Side chains at the interface of a DnaJ domain minibinder

The surface this binder covers is a set of strands with exposed hydrophobic side chains, bordered by polar loops. It belongs to a chaperone DnaJ C-terminal domain-containing protein from flowering plants (Mesangiospermae). The binder, 65 residues long, meets it with an extended loop and two helices.

The target sequence: MFRSEGTTTTGTAPKKPPPVESKLPCTLEELYSGSNVKPGWKKGTKITFPDKGNEQPNQLPADLVFVIDEKPHDVYKRDGNELMINRRVTLAEALGGTTASIDTLDGRTLSVPVTDIISPGFELVVPREGMPIAKEPGNRGDLRIKFEVKFPTKLTTEQRAGLKRALGG

The starting binder: GNTITEDPNGDGILLRLRFPPGMFPPGLPAAEYRRRFRELMRRNGISLSEEQLAVFARQYRRAQQ

Co-folded model of the target and the binder:
Amino acid sequence: MFRSEGTTTTGTAPKKPPPVESKLPCTLEELYSGSNVKPGWKKGTKITFPDKGNEQPNQLPADLVFVIDEKPHDVYKRDGNELMINRRVTLAEALGGTTASIDTLDGRTLSVPVTDIISPGFELVVPREGMPIAKEPGNRGDLRIKFEVKFPTKLTTEQRAGLKRALGG
Amino acid sequence: GNTITEDPNGDGILLRLRFPPGMFPPGLPAAEYRRRFRELMRRNGISLSEEQLAVFARQYRRAQQ
Repeated sequence: MFRSEGTTTTGTAPKKPPPVESKLPCTLEELYSGSNVKPGWKKGTKITFPDKGNEQPNQLPADLVFVIDEKPHDVYKRDGNELMINRRVTLAEALGGTTASIDTLDGRTLSVPVTDIISPGFELVVPREGMPIAKEPGNRGDLRIKFEVKFPTKLTTEQRAGLKRALGG
Repeated sequence: GNTITEDPNGDGILLRLRFPPGMFPPGLPAAEYRRRFRELMRRNGISLSEEQLAVFARQYRRAQQ
């Protein structure tokens, strides 16, 4: 007696093709202000329209996916929830103090006093002036200000003498 | 419905959005596709630039071919 385990072949079940992905370019200004309405959107955020690819015989429709891509910014660099900006200062400012004027991504101007001596590797952290934090509505990361000190290439004899008197050397 | 989830392989946020059948019929001018995408996104609280709307319109039309 023949015993067939042959369930009728399952026909080719419809398969779901991979999503069709496209990049959606965004500026840091758009991501900062929430012009996308959801603060904290960033590179890699996906907007999926399920089943909106073209239907083909014996295939389920693919998802249509748009992936946020961050445009380079002339002034700011983003690192997660933090923003970074570079600032050049003179040696006189680095030693004698200064105020950094910074235009924010939402159009404000920050006046940041710098009272510490700016030495190599010094960074100033401005709390809550970074990007919005998606999982913490109302909260922002920090702004980091990196300084580049520009040294003079020439000094007069009187300037040299004055610097030696002031700095003890 | 619409959902916001973490991308399991990264730091991204995943949004899943739906729209009614027939909202984007074939044969519309590109400007009309952009206008309708703007309306869809505004209904979901999302405001997009003209460049971003053009990306949606172009890639949706390509996906329907």

Every structure here is predicted, and every effect on binding is computed from those models rather than measured. Each step edits the working design, the best binder so far. Residues are the binder's unless marked as the target's.

What happens with asparagine in place of Ser47? Predicted affinity is about the same, and serine stays. In this loop, serine only grazes target Ser35, Asn36 and Val37, and asparagine grazes just the first, so there seems little to lose in this pose.

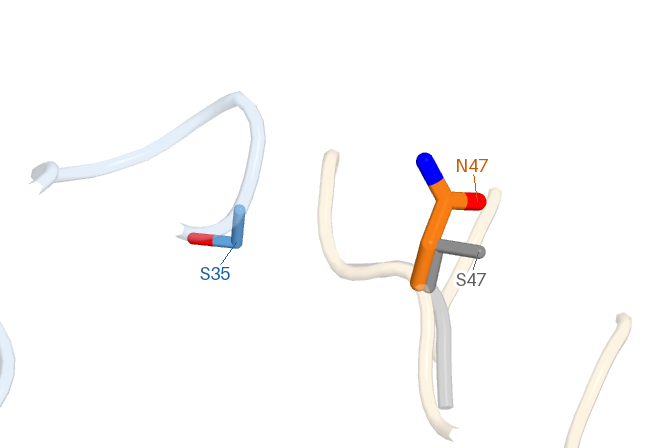
Asparagine (orange) in place of Ser47 (gray), beside target Ser35 (blue). The close-ups each come from a single predicted structure, whose polar contacts are dashed; the discussion ignores those that don't recur across predictions.

How does methionine in place of Glu6 fare? Predicted affinity is lower, so the edit is dropped. The glutamate, in the first helix, only brushes target Lys135. The variant cannot be placed reliably on the target, leaving the loss unexplained.

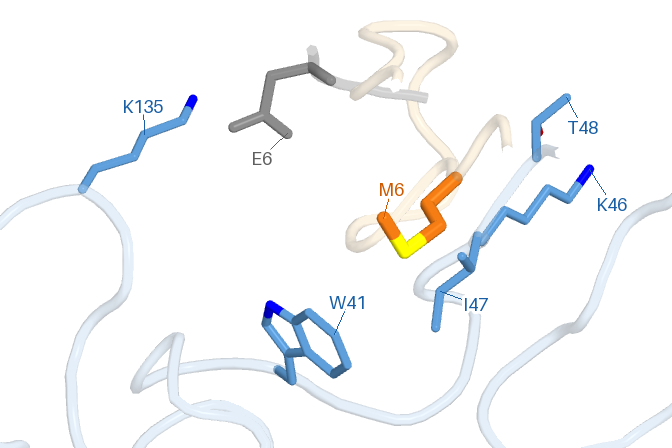
Methionine in place of Glu6, overlaid on the earlier pose, with target Trp41, Lys46 and Lys135.

What about lysine in place of both Leu17 and Gln52? The pair lowers predicted affinity and is set aside. Leu17 lies against target Ile47 and Phe49, while Gln52, in the third helix, hydrogen-bonds to target Glu30 and the backbone of target Pro25. Lysine could upset either arrangement, but the variant's pose is too uncertain to tell.

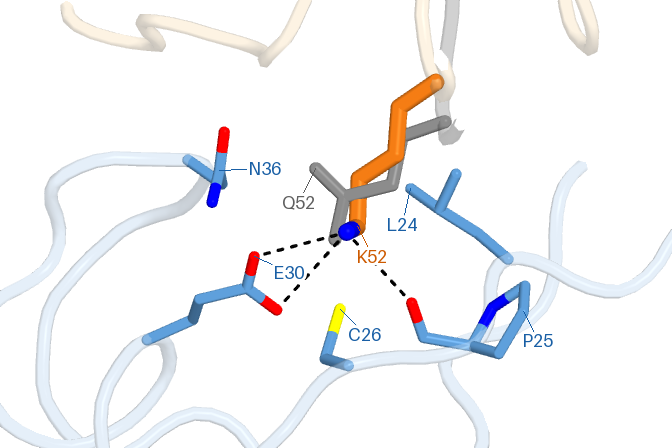
Lysine in place of Gln52, near target Leu24, Pro25 and Glu30.

What does methionine in place of Phe56 do? Predicted affinity is far higher, and this becomes the working design. From the third helix, the ring meets target Leu24, Phe49 and Phe66; methionine keeps both phenylalanines. Met41 now reaches target Phe49 too, and the backbones of Ile13 and Phe19 gain hydrogen bonds. A flexible hydrophobic chain may let the whole binder settle better than a rigid ring does.

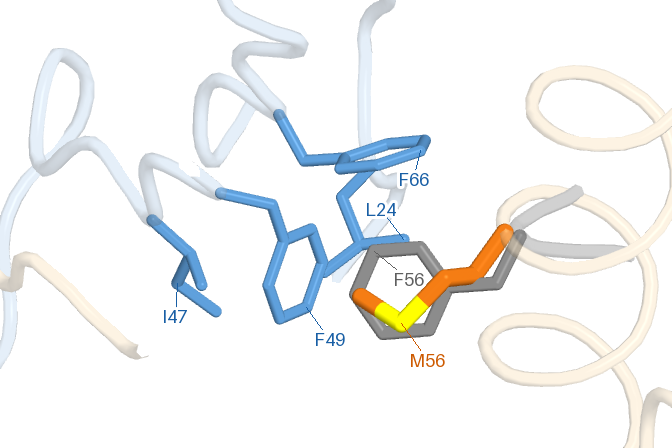
Methionine in place of Phe56, among target Leu24, Ile47, Phe49 and Phe66.

Where do aspartate in place of Ile13 and methionine in place of Phe19 lead? To higher predicted affinity, and both loop edits are kept. Aspartate gives up isoleucine's backbone bonds to target Thr45 and Lys46, but stays against target Trp41 and adds a hydrogen bond to it, which a hydrocarbon side chain cannot make. Methionine, like phenylalanine, touches target Phe49 and Lys52. This step alone cannot divide the credit.

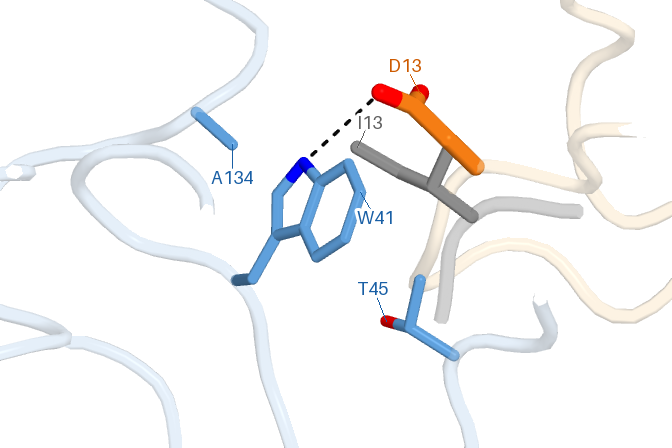
Aspartate in place of Ile13, with target Trp41, Thr45 and Ala134.

What follows from aspartate in place of Glu51 and serine in place of Gln59? Predicted affinity is lower, and neither is kept. Glu51 rests on target Pro25 and forms a salt bridge with target Lys71; aspartate holds neither. Serine preserves glutamine's hydrogen bond to target Ser22 but not its close fit there. Both helix positions may need the longer reach, though either edit could be responsible.

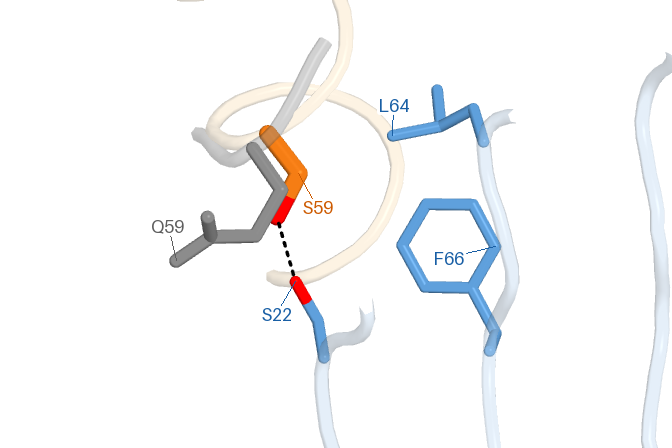
Serine in place of Gln59, with target Ser22, Leu64 and Phe66.

And proline in place of Leu14, with isoleucine in place of Leu17? Predicted affinity is higher, and both join the working design. Proline loses leucine's contact with target Lys46, while isoleucine retains the backbone pairing with target Thr48 and the contact with target Phe49. Elsewhere, Leu48 gains a backbone hydrogen bond to target Asn36. Proline and a beta-branched residue may stiffen the extended loop, but their own contacts do not explain the gain.

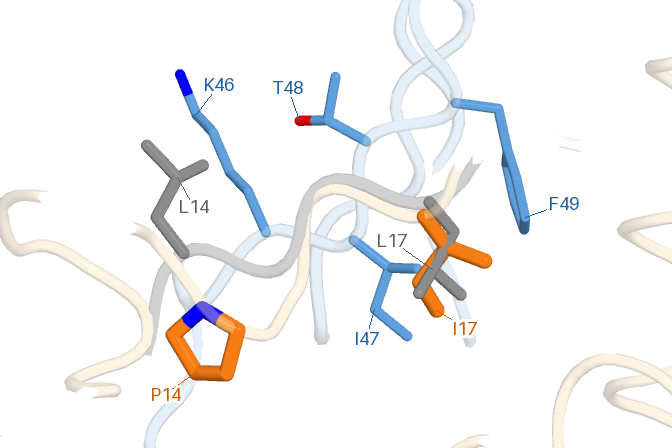
Proline in place of Leu14 and isoleucine in place of Leu17, along target Lys46 to Phe49.

What comes of alanine in place of Ser47? The model gives lower predicted affinity, so serine remains. By now this position pairs its backbone with target Val37, and alanine does so too. The hydroxyl may help shape the loop, although the contacts show no cause.

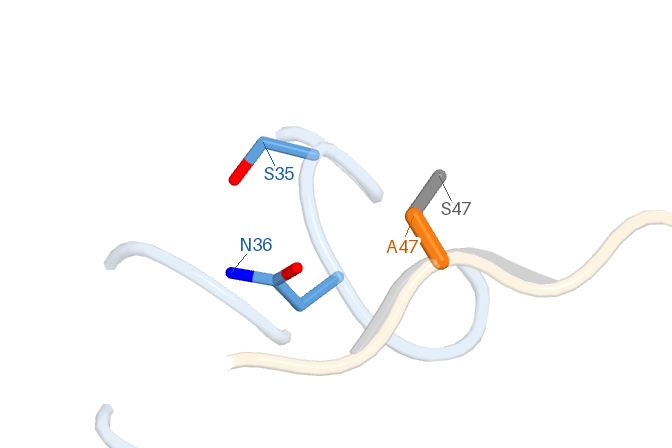
Alanine in place of Ser47, near target Ser35 and Asn36.

How do phenylalanine in place of Ile17 and glutamate in place of Gln59 compare? They lower predicted affinity and are discarded. The ring adds contact with target Ile47, while glutamate loses glutamine's hydrogen bond to target Ser22. Bulk in the loop or a charge beside target Phe66 could be the cost; the two are not separated.

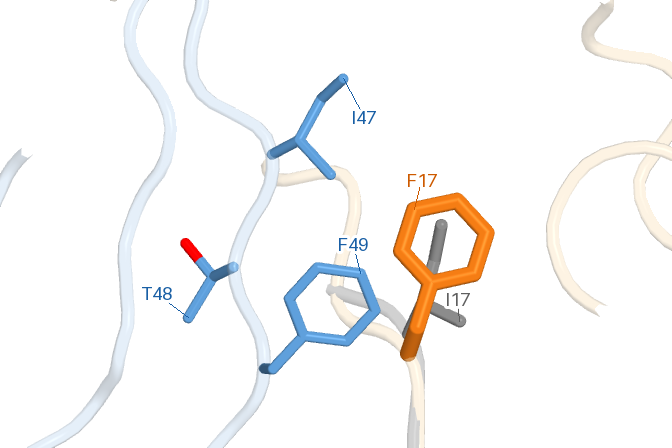
Phenylalanine in place of Ile17, with target Ile47, Thr48 and Phe49.

What is the effect of isoleucine in place of Arg18 and valine in place of Met56? Predicted affinity is lower, and the working design stands. Isoleucine sits against target Pro50, which arginine hardly reaches. Valine keeps target Phe66 but loses methionine's contacts with target Leu24 and Phe49. It is plausibly too short to span this patch, though it is not tested alone.

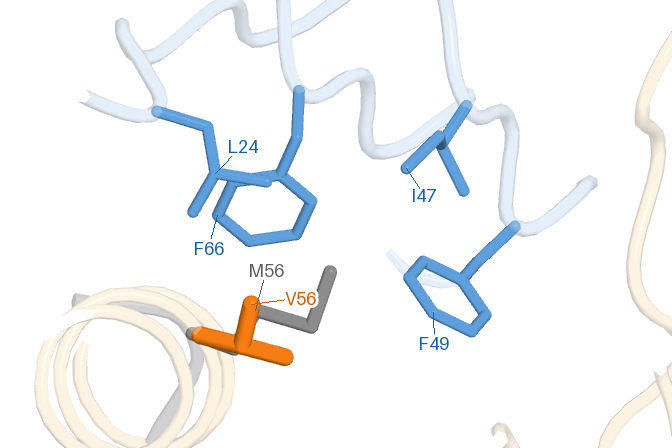
Valine in place of Met56, among target Leu24, Ile47, Phe49 and Phe66.

What about glutamate in place of Ser47? Predicted affinity comes out lower, and the edit is left behind. The backbone pairing with target Val37 disappears, leaving only glancing contact with target Ser35 and Asn36. Neighbouring Ile46 also comes away from target Val37 and Lys38, suggesting that the long, charged side chain unseats the loop.

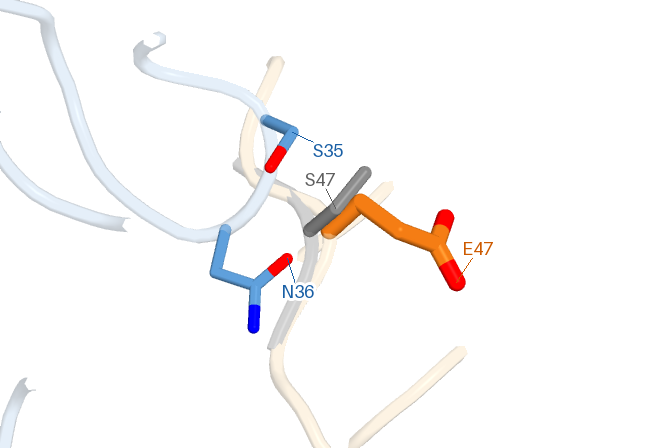
Glutamate in place of Ser47, near target Ser35 and Asn36.

What does proline in place of Gly45 bring? Predicted affinity is essentially unchanged, so glycine stays. Its backbone hydrogen bond to target Lys38 gives way to a faint touch. That bond may be worth little, or proline's rigidity may offset its loss.

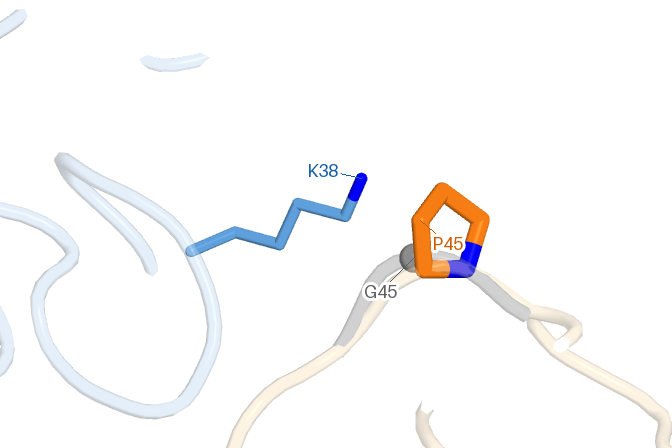
Proline in place of Gly45, beside target Lys38.

How does the binder respond to glycine in place of Leu48? Predicted affinity is far lower, and leucine is retained. The backbone bond moves from target Asn36 to target Ser35, while in the second helix Leu40 loses target Phe49 and Met41 loses target Ile47. Leucine's side chain probably braces the binder itself, a job that flexible glycine cannot do.

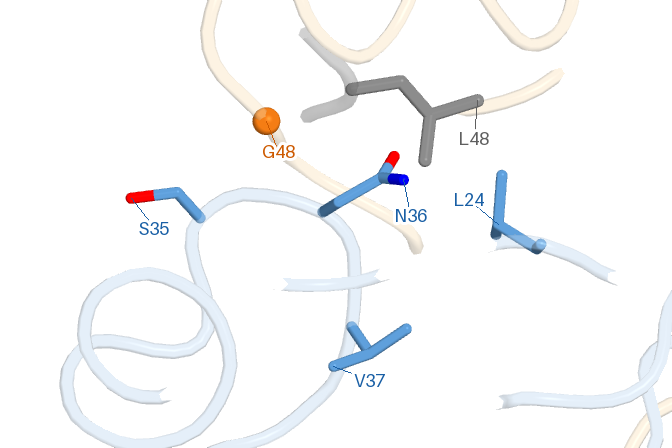
Glycine in place of Leu48, with target Leu24, Ser35, Asn36 and Val37.

And glutamate in place of Val55? Predicted affinity ends up far lower, so valine stays. From the third helix it nestles against target Leu24, Pro25 and Phe66, whereas glutamate keeps only the leucine. A carboxylate is costly to strip of water, and this nonpolar patch likely offers nothing in return.

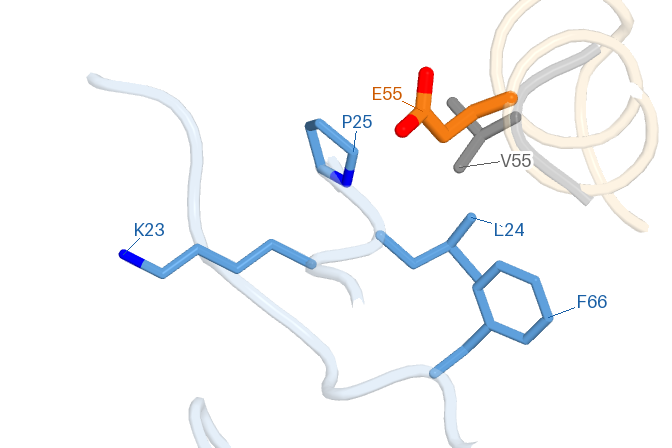
Glutamate in place of Val55, with target Leu24, Pro25 and Phe66.

What happens with arginine in place of Ile17 and leucine in place of Ala63? Predicted affinity is lower, and both are dropped. Near the end of the third helix, leucine extends alanine's contact with target Gly53 to target Val20, Asn54 and Leu64. Arginine keeps the backbone pairing with target Thr48, but both it and Met56 lose target Phe49. Gains at the rim apparently fail to repay losses at the centre.

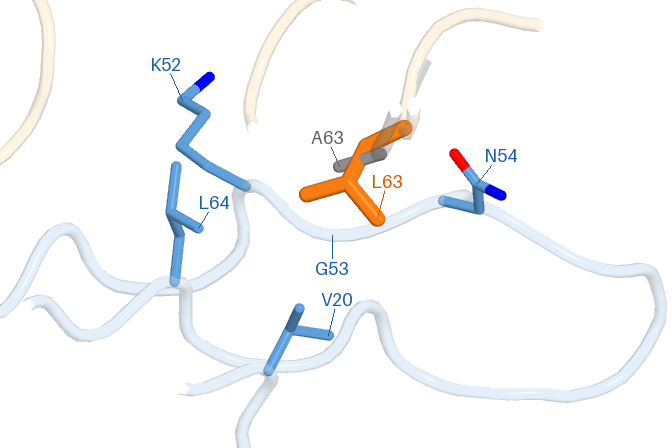
Leucine in place of Ala63, with target Val20, Gly53, Asn54 and Leu64.

What does phenylalanine in place of Met19 do? Predicted affinity holds about level, and methionine remains. Both residues lie against target Phe49 and Lys52. Since this reverses half of an earlier pair, it suggests that Asp13 supplied that gain, although the loop has changed since.

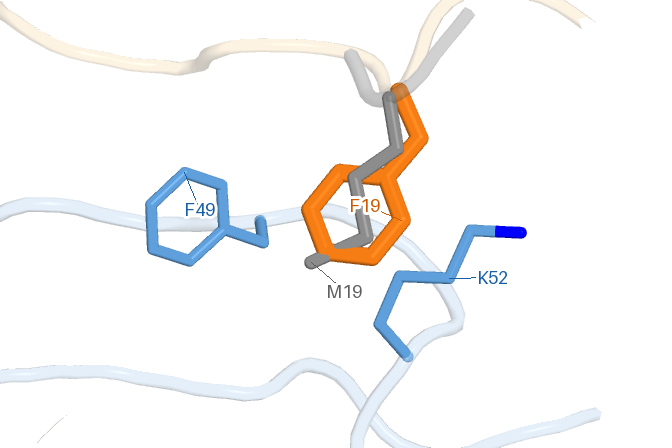
Phenylalanine in place of Met19, with target Phe49 and Lys52.

The best design overall carries Asp13, Pro14, Ile17, Met19 and Met56. Its predicted affinity is far higher than the starting binder's, and its interface is modelled with confidence.

Its sequence: GNTITEDPNGDGDPLRIRMPPGMFPPGLPAAEYRRRFRELMRRNGISLSEEQLAVMARQYRRAQQ

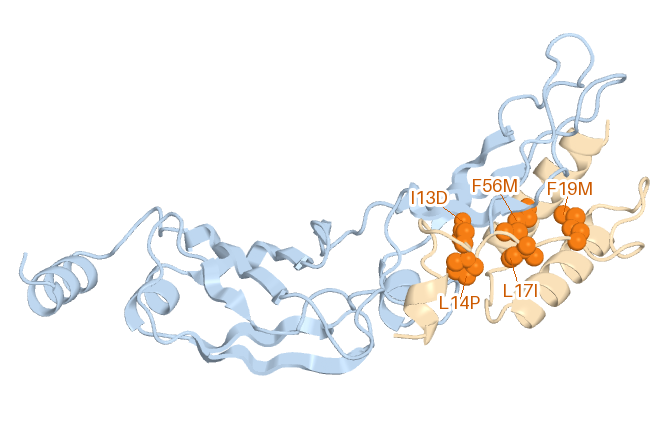
The final complex, with the target pale blue, the binder pale orange and side chains that differ from the start as orange spheres.

So what does this target want from a binder? The predictions favor hydrophobic cover over target Leu24, Phe49 and Phe66, with flexible methionine at binder position 56 and valine at 55. Either methionine or phenylalanine serves at 19. In the loop beside target Asn36 and Val37, they favor leucine at 48 and serine at 47, where asparagine is tolerated in the starting design.

On the weaker evidence of paired edits, they also favor aspartate at 13, proline at 14, an aliphatic residue at 17, and the long polar side chains of Glu51, Gln52 and Gln59, which reach target Lys71, Glu30 and Ser22. What they disfavor most clearly is glutamate at 55, glycine at 48 and phenylalanine at 56, followed by alanine or glutamate at 47, methionine at 6 and, less certainly, a positive charge at 17 or a short side chain at 56.